Tuning a nanobody against a bacterial DUF721 protein

The surface this nanobody covers is mostly helical, a stretch of oily side chains bordered by charged and polar ones. It belongs to our target, a bacterial DUF721 domain-containing protein. All the structures here are models, and every verdict on binding is a prediction drawn from them rather than a measurement.

The target sequence is: MKRNDAEQIGKLIQQYLRQESLESPLNEQRLLDAWPQVLGPAASYTSNLYIRNQTLYVHLTSAALRQELMMGRELLVRTLNQRVGATVITNIIFR

The starting nanobody is: DVQLVESGGGLVQPGGSLRLSCAASESISGWIFMAWYRQGPGEQRELVAVINIFGETKYADSVKGRFTISRDNAKNMVYLLMSNLRPEDTAVYYCNRLSAGPWGQGTQVTVSS

The two are predicted to dock like this:
Amino acid sequence: MKRNDAEQIGKLIQQYLRQESLESPLNEQRLLDAWPQVLGPAASYTSNLYIRNQTLYVHLTSAALRQELMMGRELLVRTLNQRVGATVITNIIFR
Amino acid sequence: DVQLVESGGGLVQPGGSLRLSCAASESISGWIFMAWYRQGPGEQRELVAVINIFGETKYADSVKGRFTISRDNAKNMVYLLMSNLRPEDTAVYYCNRLSAGPWGQGTQVTVSS
Repeated sequence: MKRNDAEQIGKLIQQYLRQESLESPLNEQRLLDAWPQVLGPAASYTSNLYIRNQTLYVHLTSAALRQELMMGRELLVRTLNQRVGATVITNIIFR
Repeated sequence: DVQLVESGGGLVQPGGSLRLSCAASESISGWIFMAWYRQGPGEQRELVAVINIFGETKYADSVKGRFTISRDNAKNMVYLLMSNLRPEDTAVYYCNRLSAGPWGQGTQVTVSS
């Protein structure tokens, strides 16, 4: 393992430890607050939204929107985490 | 009311290229997602490409490697560069935020020999 790889691994470990700290509930709330900003007008189709075990559960009243968001699920995860500045979720489940 | 105007469609031979444009009546700089959709004859509208505010993209499997979505927030424009077009790409193309209506008139792309 090259020296730069070891530094990157060290940074990832520190980021993970911060996410397991007392700040985790605050970051989860920040992610939930970011949802309407990220979705824009489409957020109005959201009937329930919560985080459990680093998974965002999204309940939508539009089947068409659900299919669109499933196509872009990985992009949604990255976008939401980037808005918070932390890795809060690793997956989204649409219901 | 936000208005979205699609343009750049036309008749093109298989293997050809087209660049579609989408002009927004408002600033799109705060819009997190923009997307292109298409609707073929007798089909439901389908999502073709999506781009986020950071420039990251996702494509439908049917167009990967041939289509490129981009956005220019300063000009309030979204683009779809289509290459190596096939007859099955024939459709009316629409831009929008993620299924957020209202929809524009669209722009017709016809791929025919």

Residues are numbered sequentially along each chain, without an antibody numbering scheme. Every swap is made in the nanobody, and each mutant is compared with the template, meaning the best design so far.

What happens if we put a charge into CDR1 with I32E? The nanobody's Ile32 rests against the target's Val38 and Arg83. The swap is predicted to leave binding about the same, so the template stands. Glu32 still meets Val38, reaches the target's Thr79 and forms a salt bridge with Arg83. Perhaps the new ion pair only repays the cost of drawing a charge out of water.

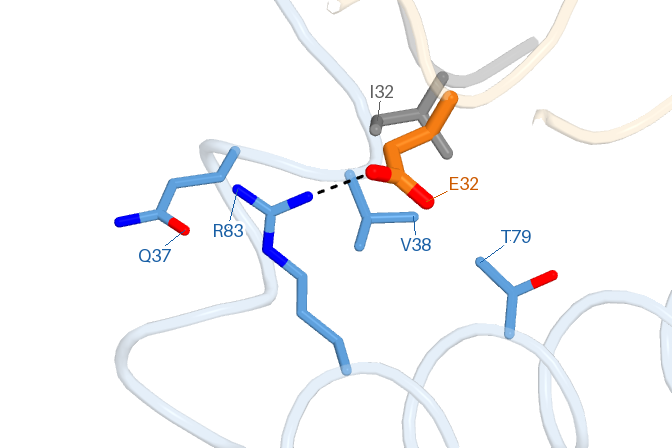
The I32E swap, with the old side chain in gray, the new one in orange, and the target's Gln37, Val38, Thr79 and Arg83 in blue. These views use one predicted model apiece and draw its polar contacts as dashes; only those that persist from model to model count as bonds in the text.

What about removing a whole aromatic side chain with Y59G? Tyr59, in CDR2, only grazes the target's Met71. This mutant is predicted to strengthen binding and becomes the template. Gly59 is just as marginal a partner for Met71, so the contacts do not explain the gain.

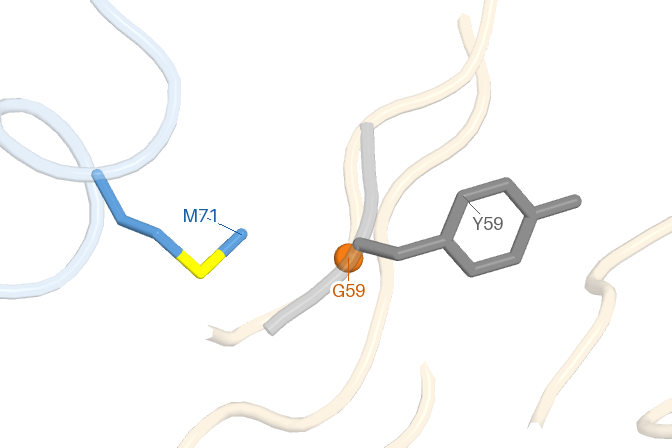
The Y59G swap beside the target's Met71.

How does the new template take N52Y, G59I and L98V together? Asn52 hydrogen-bonds to the target's Thr79, Gly59 lies at the fringe of Met71, and Leu98 in CDR3 brushes the target's Leu39, Ala42, Leu65, Glu68 and Leu69. The trio is predicted to weaken binding greatly, and we set it aside. The model finds no dependable placement for the nanobody. A tyrosine may be too large for the asparagine's spot, but the three swaps cannot be judged separately.

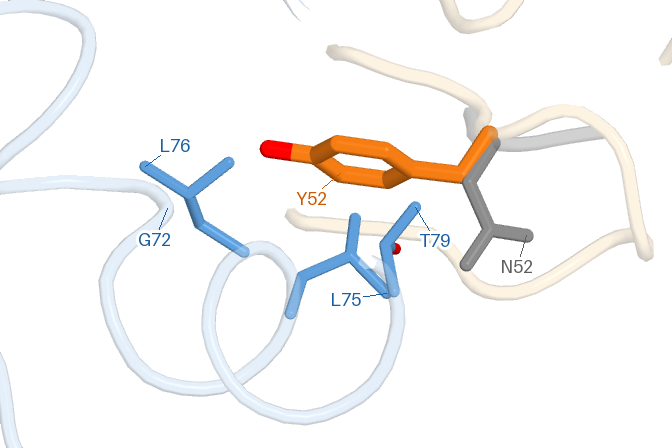
N52Y, with the mutant laid onto the template's pose, near the target's Gly72, Leu75, Leu76 and Thr79.

Suppose we combine I32K, F33N and A100V instead? Ile32 meets the target's Val38 and Arg83, Phe33 lies across Val38, Leu75, Leu76 and Thr79, and Ala100 touches Pro41 and Ala42. The combination is predicted to weaken binding and is dropped. The nanobody settles in a different pose, where Lys32 and Val100 have no lasting partner and Asn33 merely skims the target's Ser21. A positive charge facing Arg83 and a polar group facing the oily patch are both plausible reasons for the move.

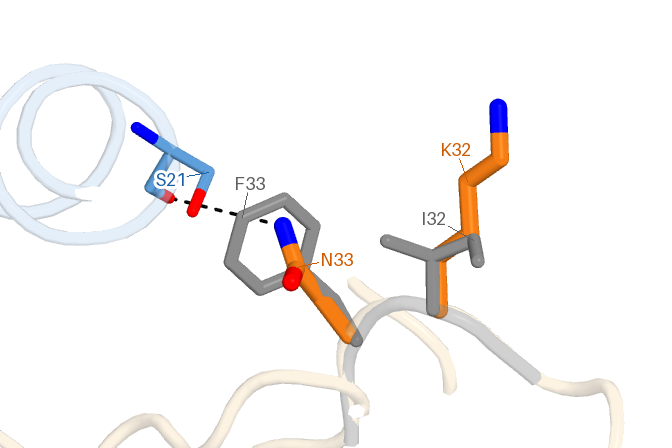
F33N and I32K, with the old binder laid onto the mutant's pose, near the target's Ser21.

What if the set is I32E, F33M and S99D? Ile32 and Phe33 have the partners we just met, and Ser99 hydrogen-bonds to the target's Glu68. Together these swaps are predicted to strengthen binding, and all three enter the template. Glu32 pairs with Arg83, Met33 covers Val38, Leu75 and Thr79, and Asp99 leans on the target's Leu65 and Glu68 despite sharing the latter's charge. Elsewhere, the nanobody's Val50 gains contact with Leu75, Asn52 fits against Thr79 and Lys58 forms a salt bridge with the target's Glu74, while Glu56 leaves Leu75. Flexible methionine may let the surfaces settle together, though no single swap can claim the gain.

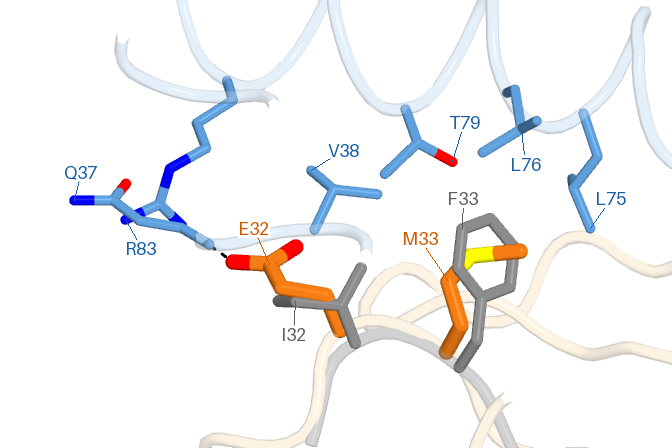
F33M and I32E among the target's Val38, Leu75, Leu76, Thr79 and Arg83.

Where do E32A, V50I and I51L take us? Glu32 holds the target's Arg83 and touches Val38, Val50 sits against Met71 and Leu75, and Ile51 is just within reach of Leu75. This mutant is predicted to weaken binding, so the template is unchanged. Ala32 keeps only Val38, Ile50 adds the target's Gly72, and Leu51 has no regular contact. Asn52 also loses its close fit to Leu75 and Thr79, and Lys58 loses its bridge to Glu74. The cost may come from letting go of Arg83, from extra bulk displacing CDR2, or from both.

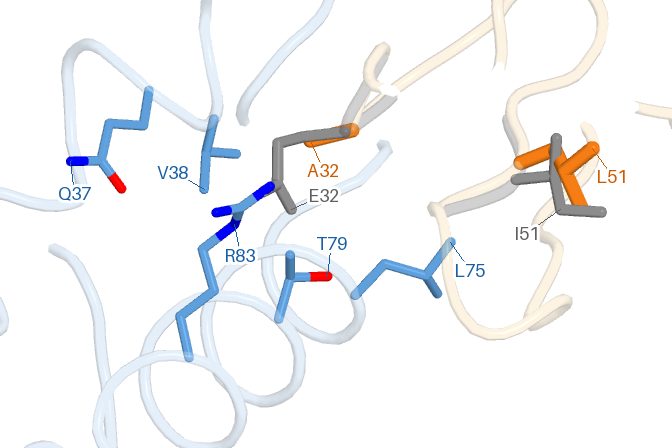
E32A and I51L with the target's Val38, Leu75, Thr79 and Arg83.

What does K58N do on its own? Lys58 stretches along the target's Met71 and Leu75 and ends in a salt bridge with Glu74. The prediction is that this swap weakens binding, and lysine stays. Asn58 still touches Met71 and hydrogen-bonds to its backbone, but it reaches neither Leu75 nor Glu74. Lysine offers a long hydrocarbon stem as well as a charge, and one new hydrogen bond apparently cannot replace the two.

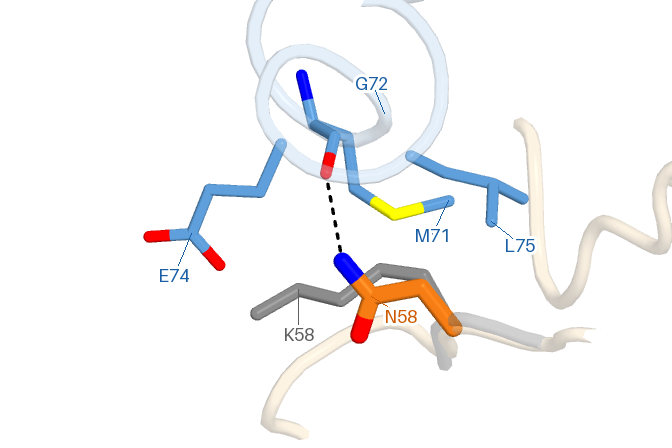
The K58N swap with the target's Met71, Gly72, Glu74 and Leu75.

And R97G, in CDR3? Arg97 lies against the ring of the target's Pro41. The swap is predicted to weaken binding sharply and is discarded. Gly97 makes no sustained contact with the target. The lost cover over Pro41 probably matters, and glycine may also loosen the base of the loop, which would help account for so large an effect.

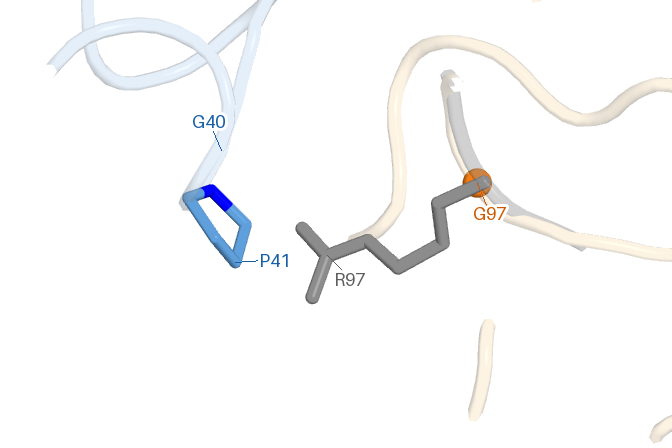
The R97G swap by the target's Gly40 and Pro41.

What should we expect from E32S, N52R and D99F? Glu32 meets the target's Val38 and Arg83, Asn52 nestles against Leu75 and hydrogen-bonds to Thr79, and Asp99 adjoins Leu65 and Glu68. These swaps are predicted to weaken binding severely, and none is kept. No trustworthy pose emerges, so there are no new contacts to read. This is the second set with a large residue at position 52 to end that way, which suggests limited room there without proving it.

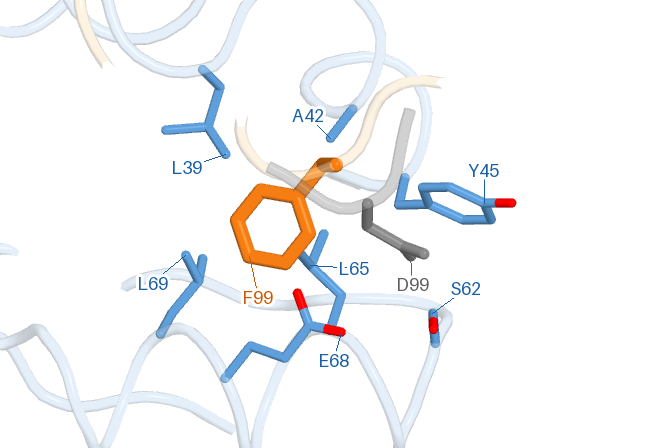
D99F, with the mutant laid onto the template's pose, near the target's Tyr45, Ser62, Leu65 and Glu68.

How about E32N, E56S and G59Y, which brings back the starting tyrosine? Glu32 and Glu56 form salt bridges with the target's Arg83 and Arg78, respectively, and Gly59 hardly meets Met71. This mutant is predicted to weaken binding by a wide margin, and we keep the template. Again the model cannot place the nanobody with confidence. Removing the acidic partners of both arginines is a likely cause, although undoing Y59G may contribute.

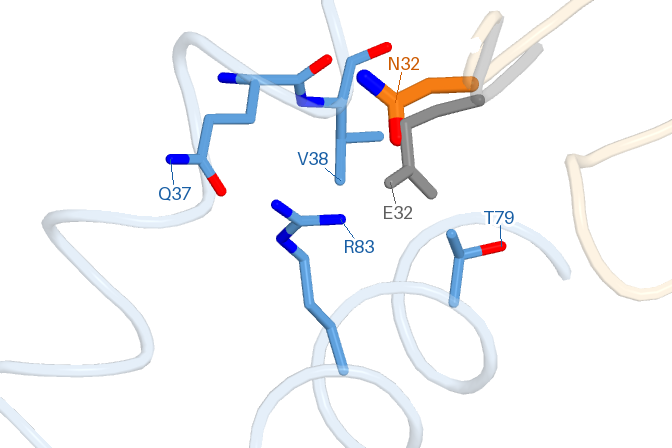
E32N, with the mutant laid onto the template's pose, near the target's Gln37, Val38, Thr79 and Arg83.

What comes of V50L, R97K and L98D? Val50 contacts the target's Met71 and Leu75, Arg97 covers Pro41, and Leu98 lightly meets Leu39, Ala42 and Leu69. The set is predicted to weaken binding and goes no further. The pose changes, carrying Leu50 to the target's Leu22 and Leu26 and leaving Lys97 and Asp98 without stable partners. An aspartate would be poorly suited to the oily pocket by Leu39 and Leu69, but the other swaps could also drive the shift.

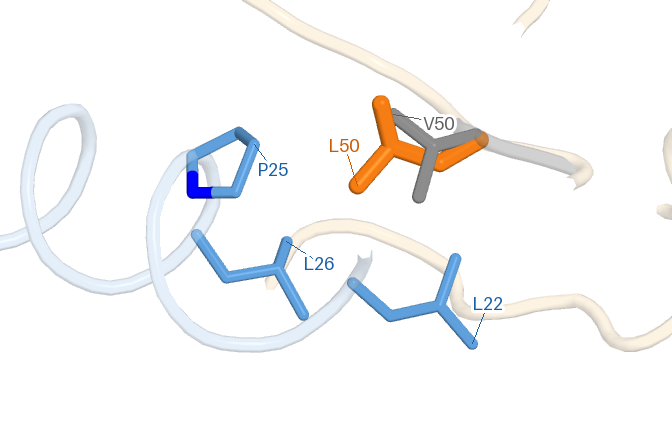
V50L, with the old binder laid onto the mutant's pose, near the target's Leu22, Pro25 and Leu26.

What if we trade a ring for a small branched side chain with F54V? Phe54, in CDR2, rests on the target's Gln82. The swap is predicted to strengthen binding, and Val54 joins the template. Valine scarcely reaches Gln82. Glu32 gains contact with Thr79, while Asn52 loses its snug fit against Leu75 and Thr79, and the bridge from Lys58 to Glu74 disappears. These changes do not clearly explain the gain, though a large ring may be of little use on this polar rim.

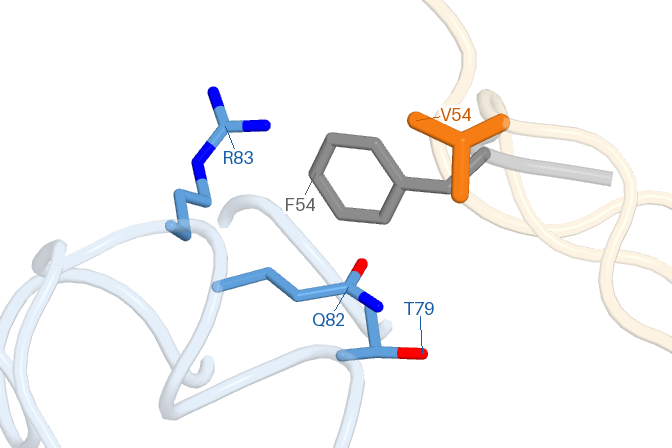
The F54V swap near the target's Thr79, Gln82 and Arg83.

Does valine do the same two residues along, in E56V? Glu56 makes a salt bridge with the target's Arg78 and a hydrogen bond to Gln82. Here the swap is predicted to weaken binding drastically, so glutamate remains. The modelled complex has no reliable pose. Valine can supply neither polar interaction, and since this is a lone swap, it is good evidence that Glu56 helps anchor the nanobody. That also fits the earlier mutant containing E56S.

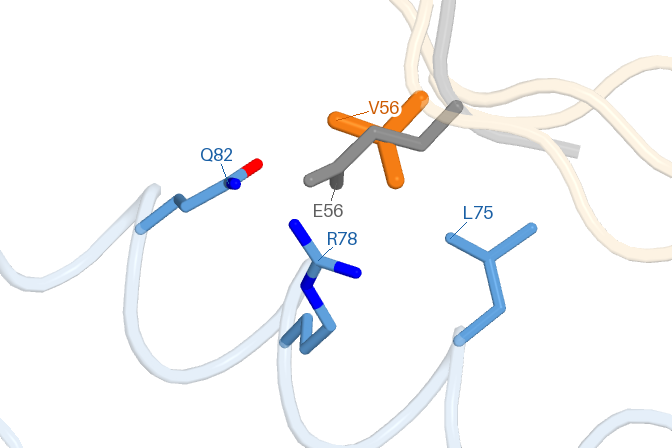
The E56V swap with the target's Leu75, Arg78 and Gln82.

What does a larger side chain do in L98F? Leu98 makes only glancing contact with the target's Leu39, Ala42 and Leu69. This mutant is predicted to weaken binding, and leucine is retained. Phe98 does press against Leu39 and Leu69. The nanobody's Val50 gains contact with Met71 and Asn52 with Leu75, while Glu32 slips off Thr79. Added contact need not mean a better fit, and the rigid ring may crowd the pocket.

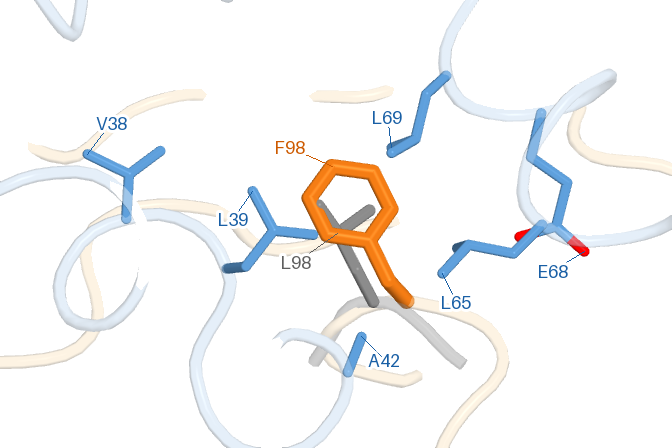
The L98F swap among the target's Leu39, Ala42, Leu65, Glu68 and Leu69.

What happens when D99N removes a charge? Asp99 sits close to the target's Glu68, one acid beside another. Binding is predicted to stay roughly level, and the template keeps its aspartate. Asn99 lies against Glu68 with the like-charge pairing gone. Any repulsion therefore seems mild, perhaps because water screens it.

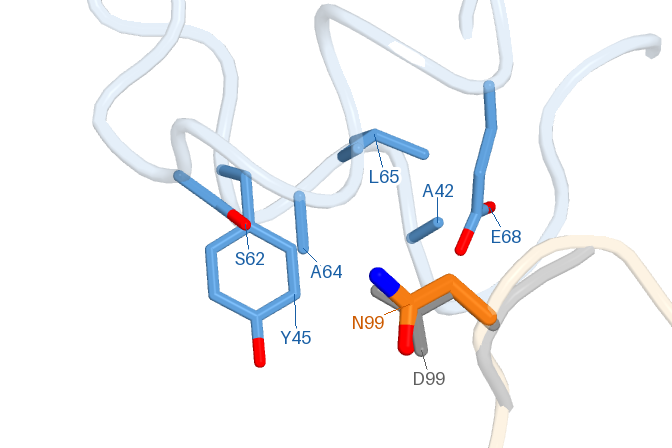
The D99N swap near the target's Tyr45, Ser62, Leu65 and Glu68.

And if we add a charge with G59D? Gly59 has only its faint contact with the target's Met71. The swap is predicted to make little difference to binding, so glycine stays. Asp59 grazes Met71 in the same way. The advantage over tyrosine thus seems not to need glycine's special flexibility, and may come from having a smaller residue here.

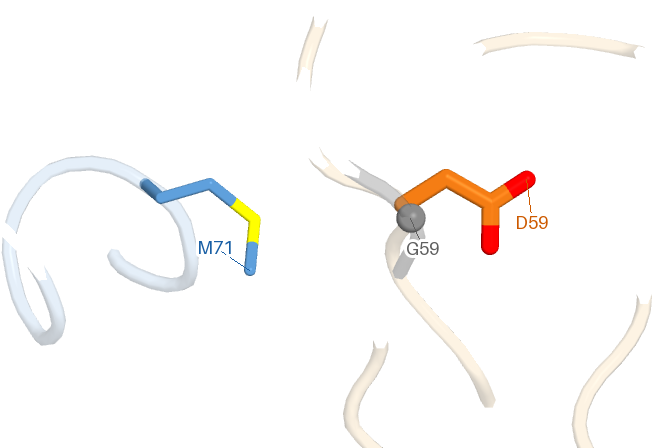
The G59D swap beside the target's Met71.

What about I53L, which exchanges one isomer for another? Ile53, in CDR2, has no consistent contact with the target. The swap is predicted to strengthen binding and is carried forward. Leu53 has no such contact either, so the interface offers no explanation. Moving the branch away from the backbone might ease the shape of the loop.

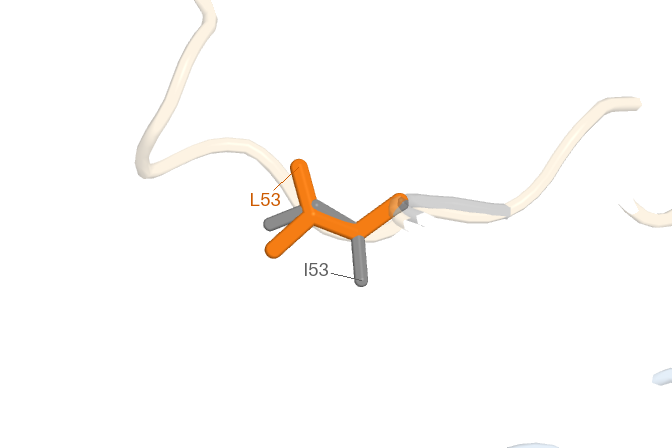
The I53L swap, with no target residue close enough to be drawn.

This last template is the best design overall. It carries I32E, F33M, I53L, F54V, Y59G and S99D, has a confidently modelled interface, and is predicted to bind far more strongly than the starting nanobody.

Its sequence is: DVQLVESGGGLVQPGGSLRLSCAASESISGWEMMAWYRQGPGEQRELVAVINLVGETKGADSVKGRFTISRDNAKNMVYLLMSNLRPEDTAVYYCNRLDAGPWGQGTQVTVSS

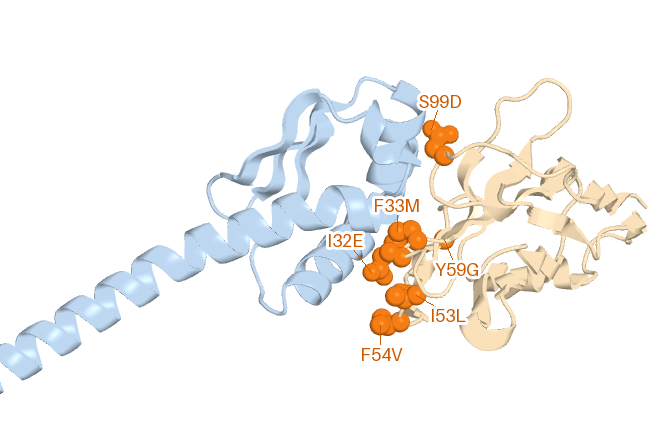
The whole final complex, with the target in pale blue, the binder in pale orange, and the side chains that differ from the start as orange spheres.

So what does this target want from a binder? The predictions favor moderately sized hydrophobic side chains over its Val38, Met71 and Leu75, supplied by the nanobody's Met33, Val50 and Leu47 and the stem of Lys58. At the rim they favor an acid at position 56 for the target's Arg78 and Gln82, and a long side chain like Arg97 over Pro41, the two places where a lone swap costs most. Asn52 provides a compact hydrogen-bonding partner for the target's Thr79, and the framework's Tyr37, never varied, provides one for Glu68.

There is more latitude elsewhere. Position 32 can meet the target's Arg83 with glutamate or isoleucine, position 99 takes aspartate or asparagine, and position 59 takes glycine or aspartate. Leucine is preferred at 53. The predictions argue against shortening Lys58, against stripping Glu56 or Arg97, and against the aromatic rings tried at 54, 59 and 98. More tentatively, since these changes came only in combinations, they also discourage bulk at 52 and polar side chains at 33 or 98.